The target is the antitoxin HipB from Alteromonadales.

Target sequence: MQPALKIIGLNIKLARTKSGFSQAELADKLSVEQSYISRVESGSVAASCERIYEIIHLLGCKASDIFPESKEVETQFNRTEQ

Starting minibinder sequence: SPYINFFFMFIYIMAFVAVGNGSGAPRRELKRFADKLMAKGERAAAKARPGEEKELGEKLAESMREIIKFAKERGFDVSDAEKMLERFEKAIS

Predicted starting complex, target first:
């Protein structure tokens, strides 16, 4: 499992719970299965940019709440190269 | 595959972070292009057989270069994205 995708999923979960939605409630509002929300939050599936945009809008959060800086993602690859 | 997961993160950063979260037409075009490349990357990853990780990585790197070019042509700063691509290419070599 790629650590960067897990970070995104965790941040979606944090934003969802801060907004007061269960996984089932968010899934219902997006017209998707609850299992899809669970897989996105665990980093098991990559949500489309359209879905991410909908989630950000629905939760009233910022993209910076969800996505790490590019430097943080690069650090995950730096362990093997200089 | 670590390559496909990193690829999706790269695409998200291009679509939402590198170019800002504005609602203008160029940013919306970038999001649509990003989704096309994510779908292409998903198909490539699904077709990759054992021992083909390098070839998958090279296809993903090509798509990363495509969205960088797309964003650069529209005046967006792609310098951070170019650094990410360099690291990715080194990782698949």
């Amino acid at each position: 499992m790629q650590p960067a995708l897990k970070i995104i999923g965790l941040n979606i979960k944090l934003a969802r719970t801060k907004s007061g939605f269960s996984q089932a409630e968010l899934a219902d509002k997006l017209s998707v299965e609850q299992s899809y929300i669970s897989r996105v939050e665990s980093g098991s599936v990559a949500a489309s940019c359209e879905r991410i945009y909908e989630i950000i809008h629905l939760l009233g959060c910022k993209a910076s709440d969800i996505f790490p800086e590019s430097k943080e993602v690069e650090t995950q690859f730096n362990r093997t190269e200089q | 595959s670590p390559y496909i997961n990193f690829f999706f993160m790269f695409i998200y950063i291009m679509a939402f972070v590198a170019v800002g979260n504005g609602s203008g037409a160029p940013r919306r075009e970038l999001k649509r292009f990003a989704d096309k490349l994510m779908a292409k990357g998903e198909r490539a990853a699904a077709k990759a057989r054992p021992g083909e990780e390098k070839e998958l990585g090279e296809k993903l790197a090509e798509s990363m270069r495509e969205i960088i070019k797309f964003a650069k042509e529209r005046g967006f700063d792609v310098s951070d994205a170019e650094k990410m691509l360099e690291r990715f290419e080194k990782a698949i070599s």

All the structures and binding effects described here are predicted by computation, and none has been measured.

The first mutant carries F16→V in the binder's first helix and K90→N in its fourth. The starting design has no reliable placement on the target, so neither old residue has contacts to describe. Computed binding goes down, and the starting design remains the current lead. The mutant cannot be placed reliably either. One mutation removes an aromatic ring and the other a positive charge, but their effects cannot be separated.

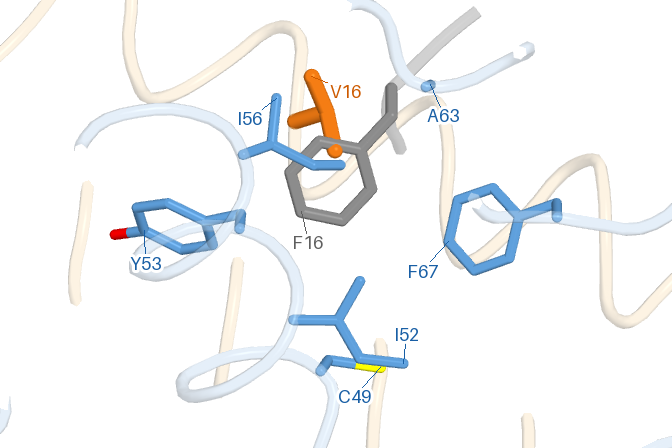
Binder F16→V with target residues including C49, Y53 and F67; in close-ups the old side chain is gray, the new one orange and the target's residues blue. Dashes in these pictures mark polar contacts in a single prediction; a bond that most other predictions lack is treated as absent in the text.

Next, G20→E in binder helix 1 is paired with K31→L in helix 2, again with no dependable contacts for the old residues. Computed binding goes up sharply, and this mutant becomes the current lead. The binder now takes a defined position, with its L31 against target C49 and Y53 and its E20 just grazing target A63. Leucine probably suits that largely nonpolar patch better than a charged lysine does, and replacing glycine may steady the helix. Either mutation, or both, could account for the gain.

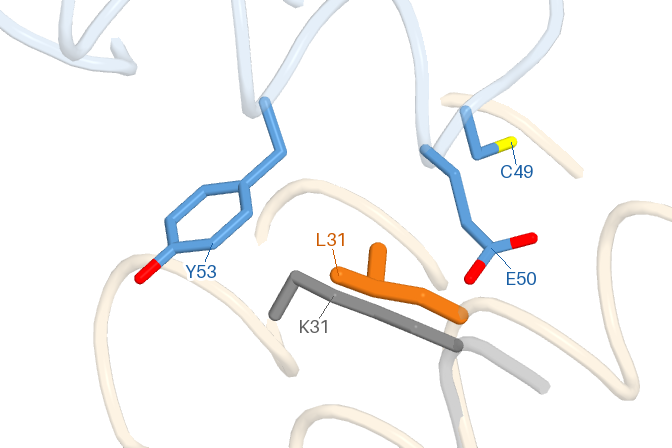
Binder K31→L with target C49, E50 and Y53.

On this background, a mutant combines I11→M in helix 1 with E42→K in helix 2. Binder I11 only brushes target C49, and binder E42 makes a similarly faint contact with target A46. The pair is predicted to be tolerated, and the current lead stays. Binder M11 still just reaches target C49, while binder K42 has no consistent partner. Both positions seem too peripheral for these changes to matter.

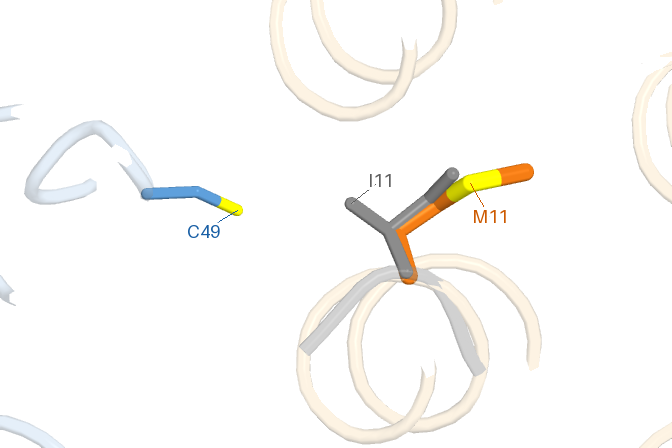
Binder I11→M beside target C49.

I4→H alters a residue near the start of binder helix 1 that lightly touches target Q2. Computed binding hardly moves, and the mutation is not kept. The histidine makes the same glancing contact, and binder F8 picks up packing against target A46. With so little contact to lose, position 4 probably has little need for a hydrophobic side chain.

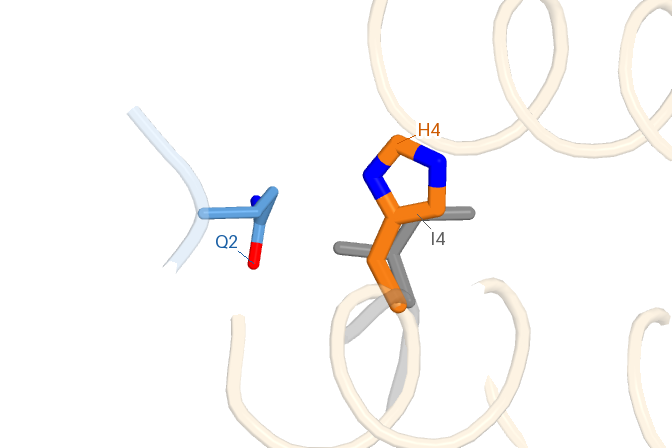
Binder I4→H beside target Q2.

F6→Y and D35→I are then made together. In helix 1, binder F6 rests on target V73 and F77. In helix 2, binder D35 lies against target S48 and C49 and hydrogen-bonds to the backbone of target C49 and E50, despite the nearby negative charge of E50. The combination is predicted to be severely damaging and is dropped. The mutant has no reliable bound position. Isoleucine cannot make the aspartate's hydrogen bonds, which is a plausible cause, although this pair alone cannot assign the loss to either mutation.

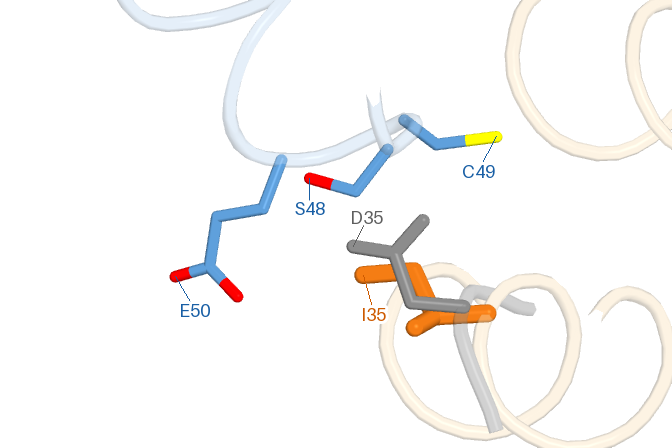
Binder D35→I with target S48, C49 and E50.

N5→D puts a negative charge in helix 1, where the binder's asparagine contacts target P3 and A4 and hydrogen-bonds to the A4 backbone. Computed binding is essentially unchanged, so the current lead keeps N5. Aspartate preserves both the packing and the hydrogen bond, probably because it has nearly the same shape and also offers an oxygen as an acceptor.

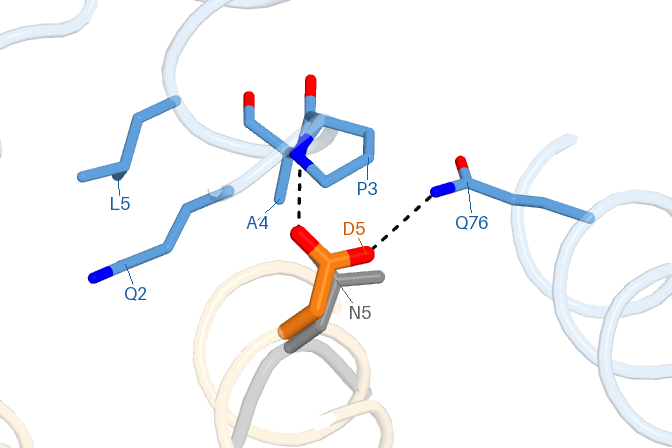
Binder N5→D with target Q2, P3, A4, L5 and Q76.

Another mutant pairs F6→Y with Y12→F, both in helix 1. Binder F6 touches target V73 and F77. Binder Y12 nestles among target I8, C49, I52, F67 and P68 and hydrogen-bonds to the backbone of target A47. Together the mutations are predicted to be tolerated, and neither is carried forward. Binder Y6 keeps the same partners. Binder F12 loses the hydrogen bond but retains the packing and adds target L5, while binder M9 gains target I7. This suggests that filling the hydrophobic pocket with a ring matters more than the hydroxyl at position 12.

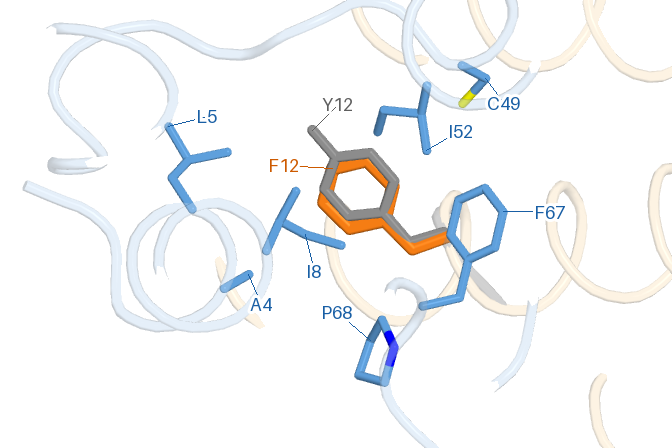
Binder Y12→F among target residues including L5, I8, C49, I52, F67 and P68.

Farther along helix 1, V19→M lengthens a binder side chain that sits against target Y53 and A63. Computed binding goes down, and valine stays. Methionine keeps both contacts and also reaches target F67, but binder L31 loses its packing on target C49. The longer side chain may shift the local fit in this background, so an added contact is not necessarily a net gain.

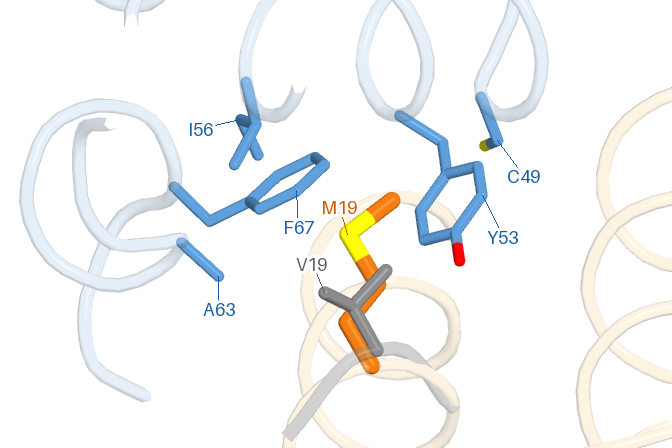
Binder V19→M with target C49, Y53, I56, A63 and F67.

I13→V trims a helix 1 residue that lies along target P68, E69, S70 and V73. The mutation is predicted to be tolerated, leaving the current lead as it is. Valine still meets the first three but no longer reaches target V73. The isoleucine's contact with that residue apparently contributes little.

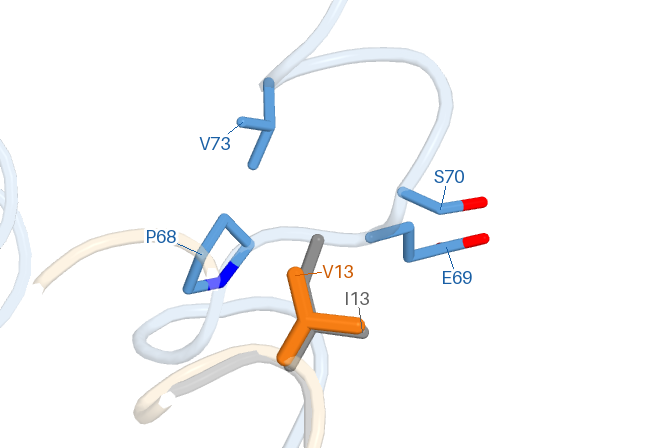
Binder I13→V with target P68, E69, S70 and V73.

D35→G, made alone, removes the helix 2 side chain that contacts target S48 and C49 and bonds to the backbone of target C49 and E50. Computed binding goes down steeply, and the mutant is set aside. Glycine retains only a faint contact with target C49. Target C49 and E50 lie at the start of a helix, where backbone NH groups typically lack partners, so the aspartate probably caps that helix end. Glycine cannot do so and may also loosen the binder's own helix.

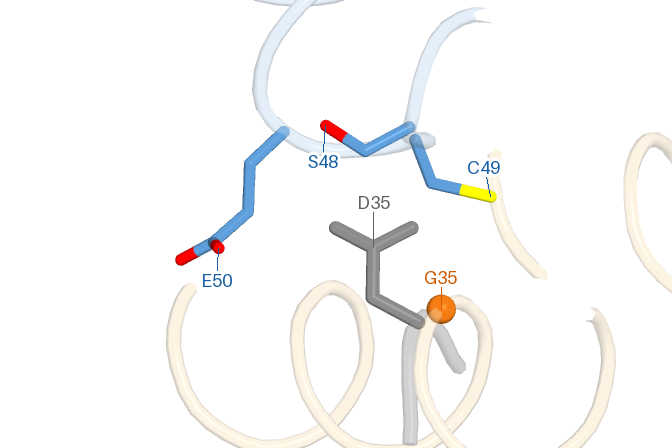
Binder D35→G with target S48, C49 and E50.

I13→Y places an aromatic ring where the binder's isoleucine meets target P68, E69, S70 and V73. It is predicted to be advantageous and joins G20→E and K31→L in the current lead. Tyrosine lies against target E69, S70 and V73, giving up P68, and binder M9 gains a contact with target Q76. A broad ring may cover this partly polar surface better than a branched aliphatic side chain does, though the contacts alone do not explain the gain.

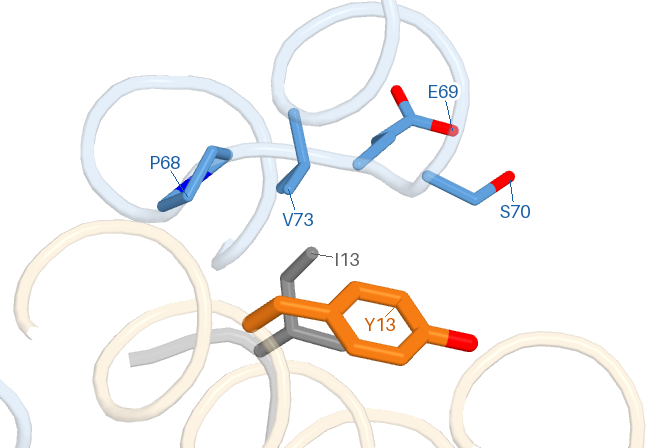
Binder I13→Y with target P68, E69, S70 and V73.

F6→Y is now made by itself, on the binder ring that leans against target V73 and F77. Computed binding holds steady, and F6 is retained. Tyrosine has the same two partners, so there seems to be room for its hydroxyl. Although the background differs, this points to D35→I as the likely source of the predicted loss when those two mutations are combined.

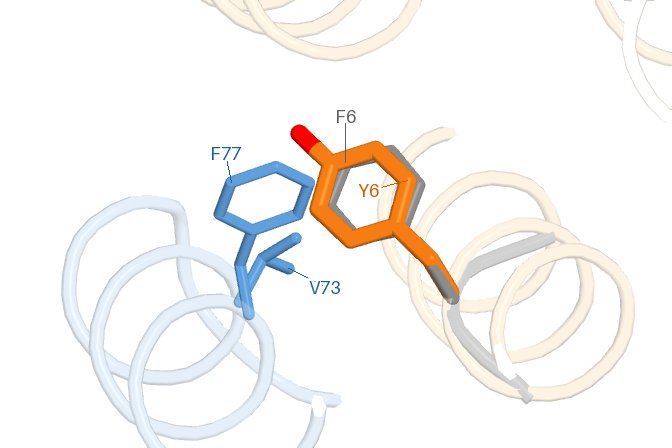
Binder F6→Y with target V73 and F77.

In helix 2, M38→R replaces a binder methionine that contacts target S48. The change is predicted to be tolerated but is not adopted. Arginine only skims target A46, A47 and S48, while binder M9 gains packing on target E72. Position 38 probably lies at the rim of the interface, where a charged group can remain in water.

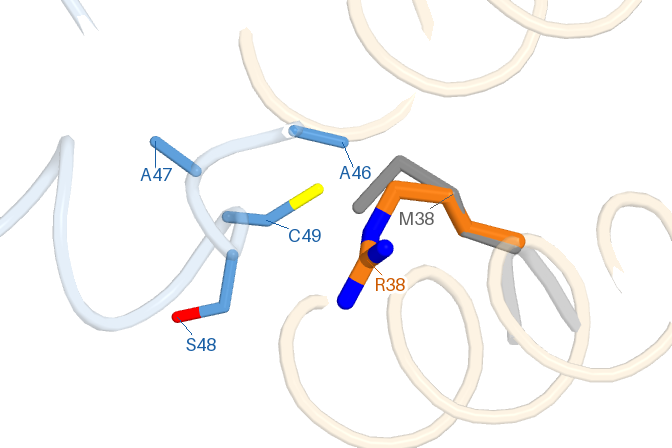
Binder M38→R with target A46, A47, S48 and C49.

V19→M returns, this time in the current lead containing Y13, where binder V19 still touches target Y53 and A63. Computed binding stays about level, and valine is kept. Methionine adds target I56 and F67 to those contacts, but binder R27 loses its hydrogen bond to target Y53. In both backgrounds methionine reaches farther while a neighbour gives something up, which may explain why it brings no predicted benefit in either.

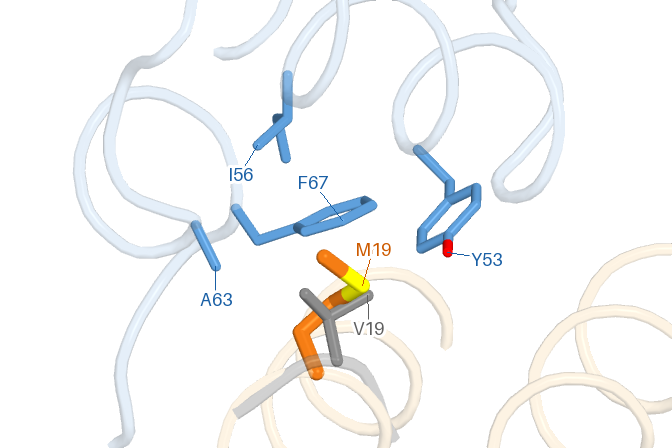
Binder V19→M with target Y53, I56, A63 and F67.

D35→R reverses a binder charge next to target E50. The aspartate sits against target S48 and C49 and holds the backbone of target C49 and E50 through hydrogen bonds. The reversal is predicted to be damaging, so D35 stays. Arginine contacts target S48 and forms a salt bridge with target E50, but the backbone bonds disappear. Binder A34 gains target C49, while binder R32 and M38 lose their packing on target E50 and S48, respectively. An attractive charge pair appears unable to replace a short side chain that accepts hydrogen bonds from the backbone.

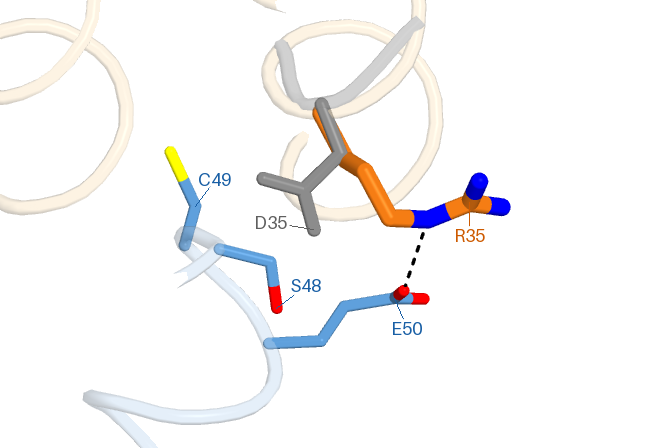
Binder D35→R with target S48, C49 and E50.

F6→S exchanges the helix 1 ring lying on target V73 and F77 for a small polar side chain. There is little change in computed binding, and the current lead stands. Serine gives up target V73, keeps F77 and hydrogen-bonds to target T80, while binder M84 gains contact with target F77. These new interactions may compensate for the missing ring.

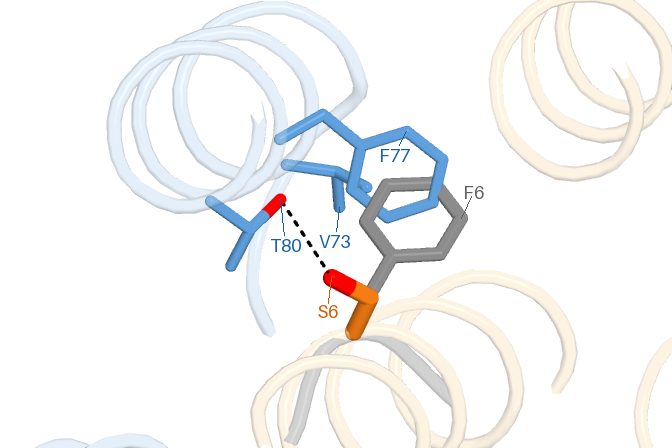
Binder F6→S with target V73, F77 and T80.

R32→L removes a positive charge from binder helix 2, where the arginine rests against target E50. Leucine is predicted to be tolerated, though it is not carried forward. It packs against the same glutamate, suggesting that the arginine's charge adds little here.

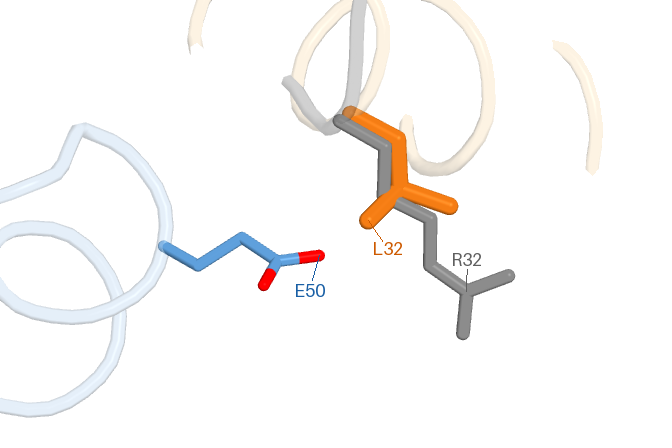
Binder R32→L beside target E50.

Y13→F and R32→E come as a pair. Binder Y13 covers target E69, S70 and V73, and binder R32 touches target E50. Computed binding is much the same, and neither mutation is kept. Binder F13 holds the tyrosine's contacts and adds target P68, whereas binder E32 loses the packing and brings a like charge near target E50. Elsewhere, binder N5 and M9 gain packing on target A4 and E72, respectively, and binder D80 loses its hydrogen bond to target S70. The ring seems to be the useful feature at position 13, although opposing effects could be cancelling.

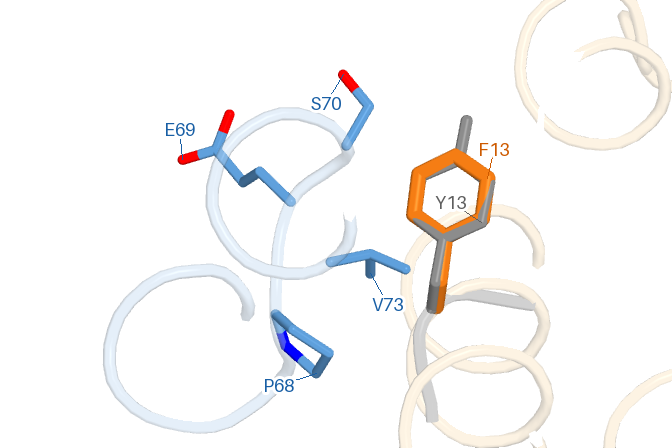
Binder Y13→F with target P68, E69, S70 and V73.

F6→Y and F8→Y add hydroxyls to two rings in binder helix 1, the first touching target V73 and F77 and the second target Q2 and L5. This mutant is predicted to be tolerated and does not displace the current lead. Both rings keep their partners, binder Y8 adds target A46, and binder I4 settles against target Q2. Both sites seem open enough to accommodate a polar group.

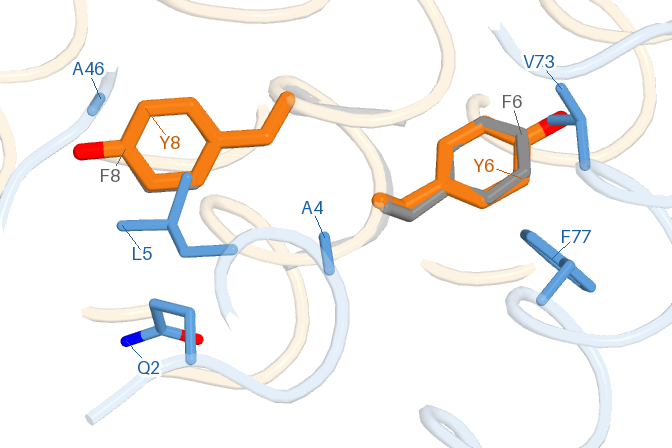
Binder F8→Y and F6→Y with target Q2, A4, L5, A46, V73 and F77.

The best design overall carries G20→E, K31→L and I13→Y. Its computed binding is far above that of the starting design, and its interface is predicted with confidence.

Final minibinder sequence: SPYINFFFMFIYYMAFVAVENGSGAPRRELLRFADKLMAKGERAAAKARPGEEKELGEKLAESMREIIKFAKERGFDVSDAEKMLERFEKAIS

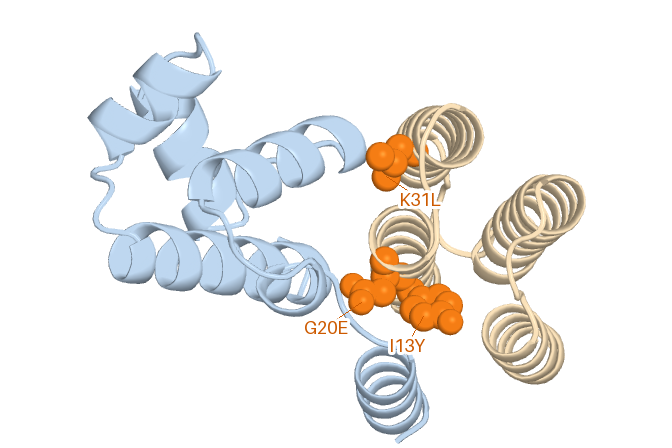
The whole final complex, with the target in pale blue, the binder in pale orange and the side chains that differ from the start as orange spheres.

Against HipB, the predictions favor a first helix with a broad hydrophobic and aromatic face. A ring at binder position 12 fills the pocket formed by target I8, C49, I52, F67 and P68. At binder position 13, over target E69, S70 and V73, tyrosine is preferred to isoleucine, and phenylalanine appears acceptable at both positions in double mutants. Binder M9 lies on target A4, P68, V73 and Q76, binder A15 and F16 flank target F67, and a compact V19 on the binder meets target Y53 and A63.

On helix 2, the clearest preference is for aspartate at position 35, bonded to the backbone of target C49 and E50. Binder L31 and R27 engage target Y53, although the predicted benefit of L31 cannot be separated from that of binder E20. On helix 4, binder D80 hydrogen-bonds to target S70, binder M84 touches target S70 and V73, and binder R87 forms a salt bridge with target E81, but no mutant tests these positions.

The predictions argue against replacing binder D35, even to gain a salt bridge, against methionine at position 19, which is neutral at best, and against combining F16→V with K90→N. Binder positions 4, 5, 6, 8, 11, 32, 38 and 42 accept substitutions with little change in computed binding, and so appear to offer the most freedom.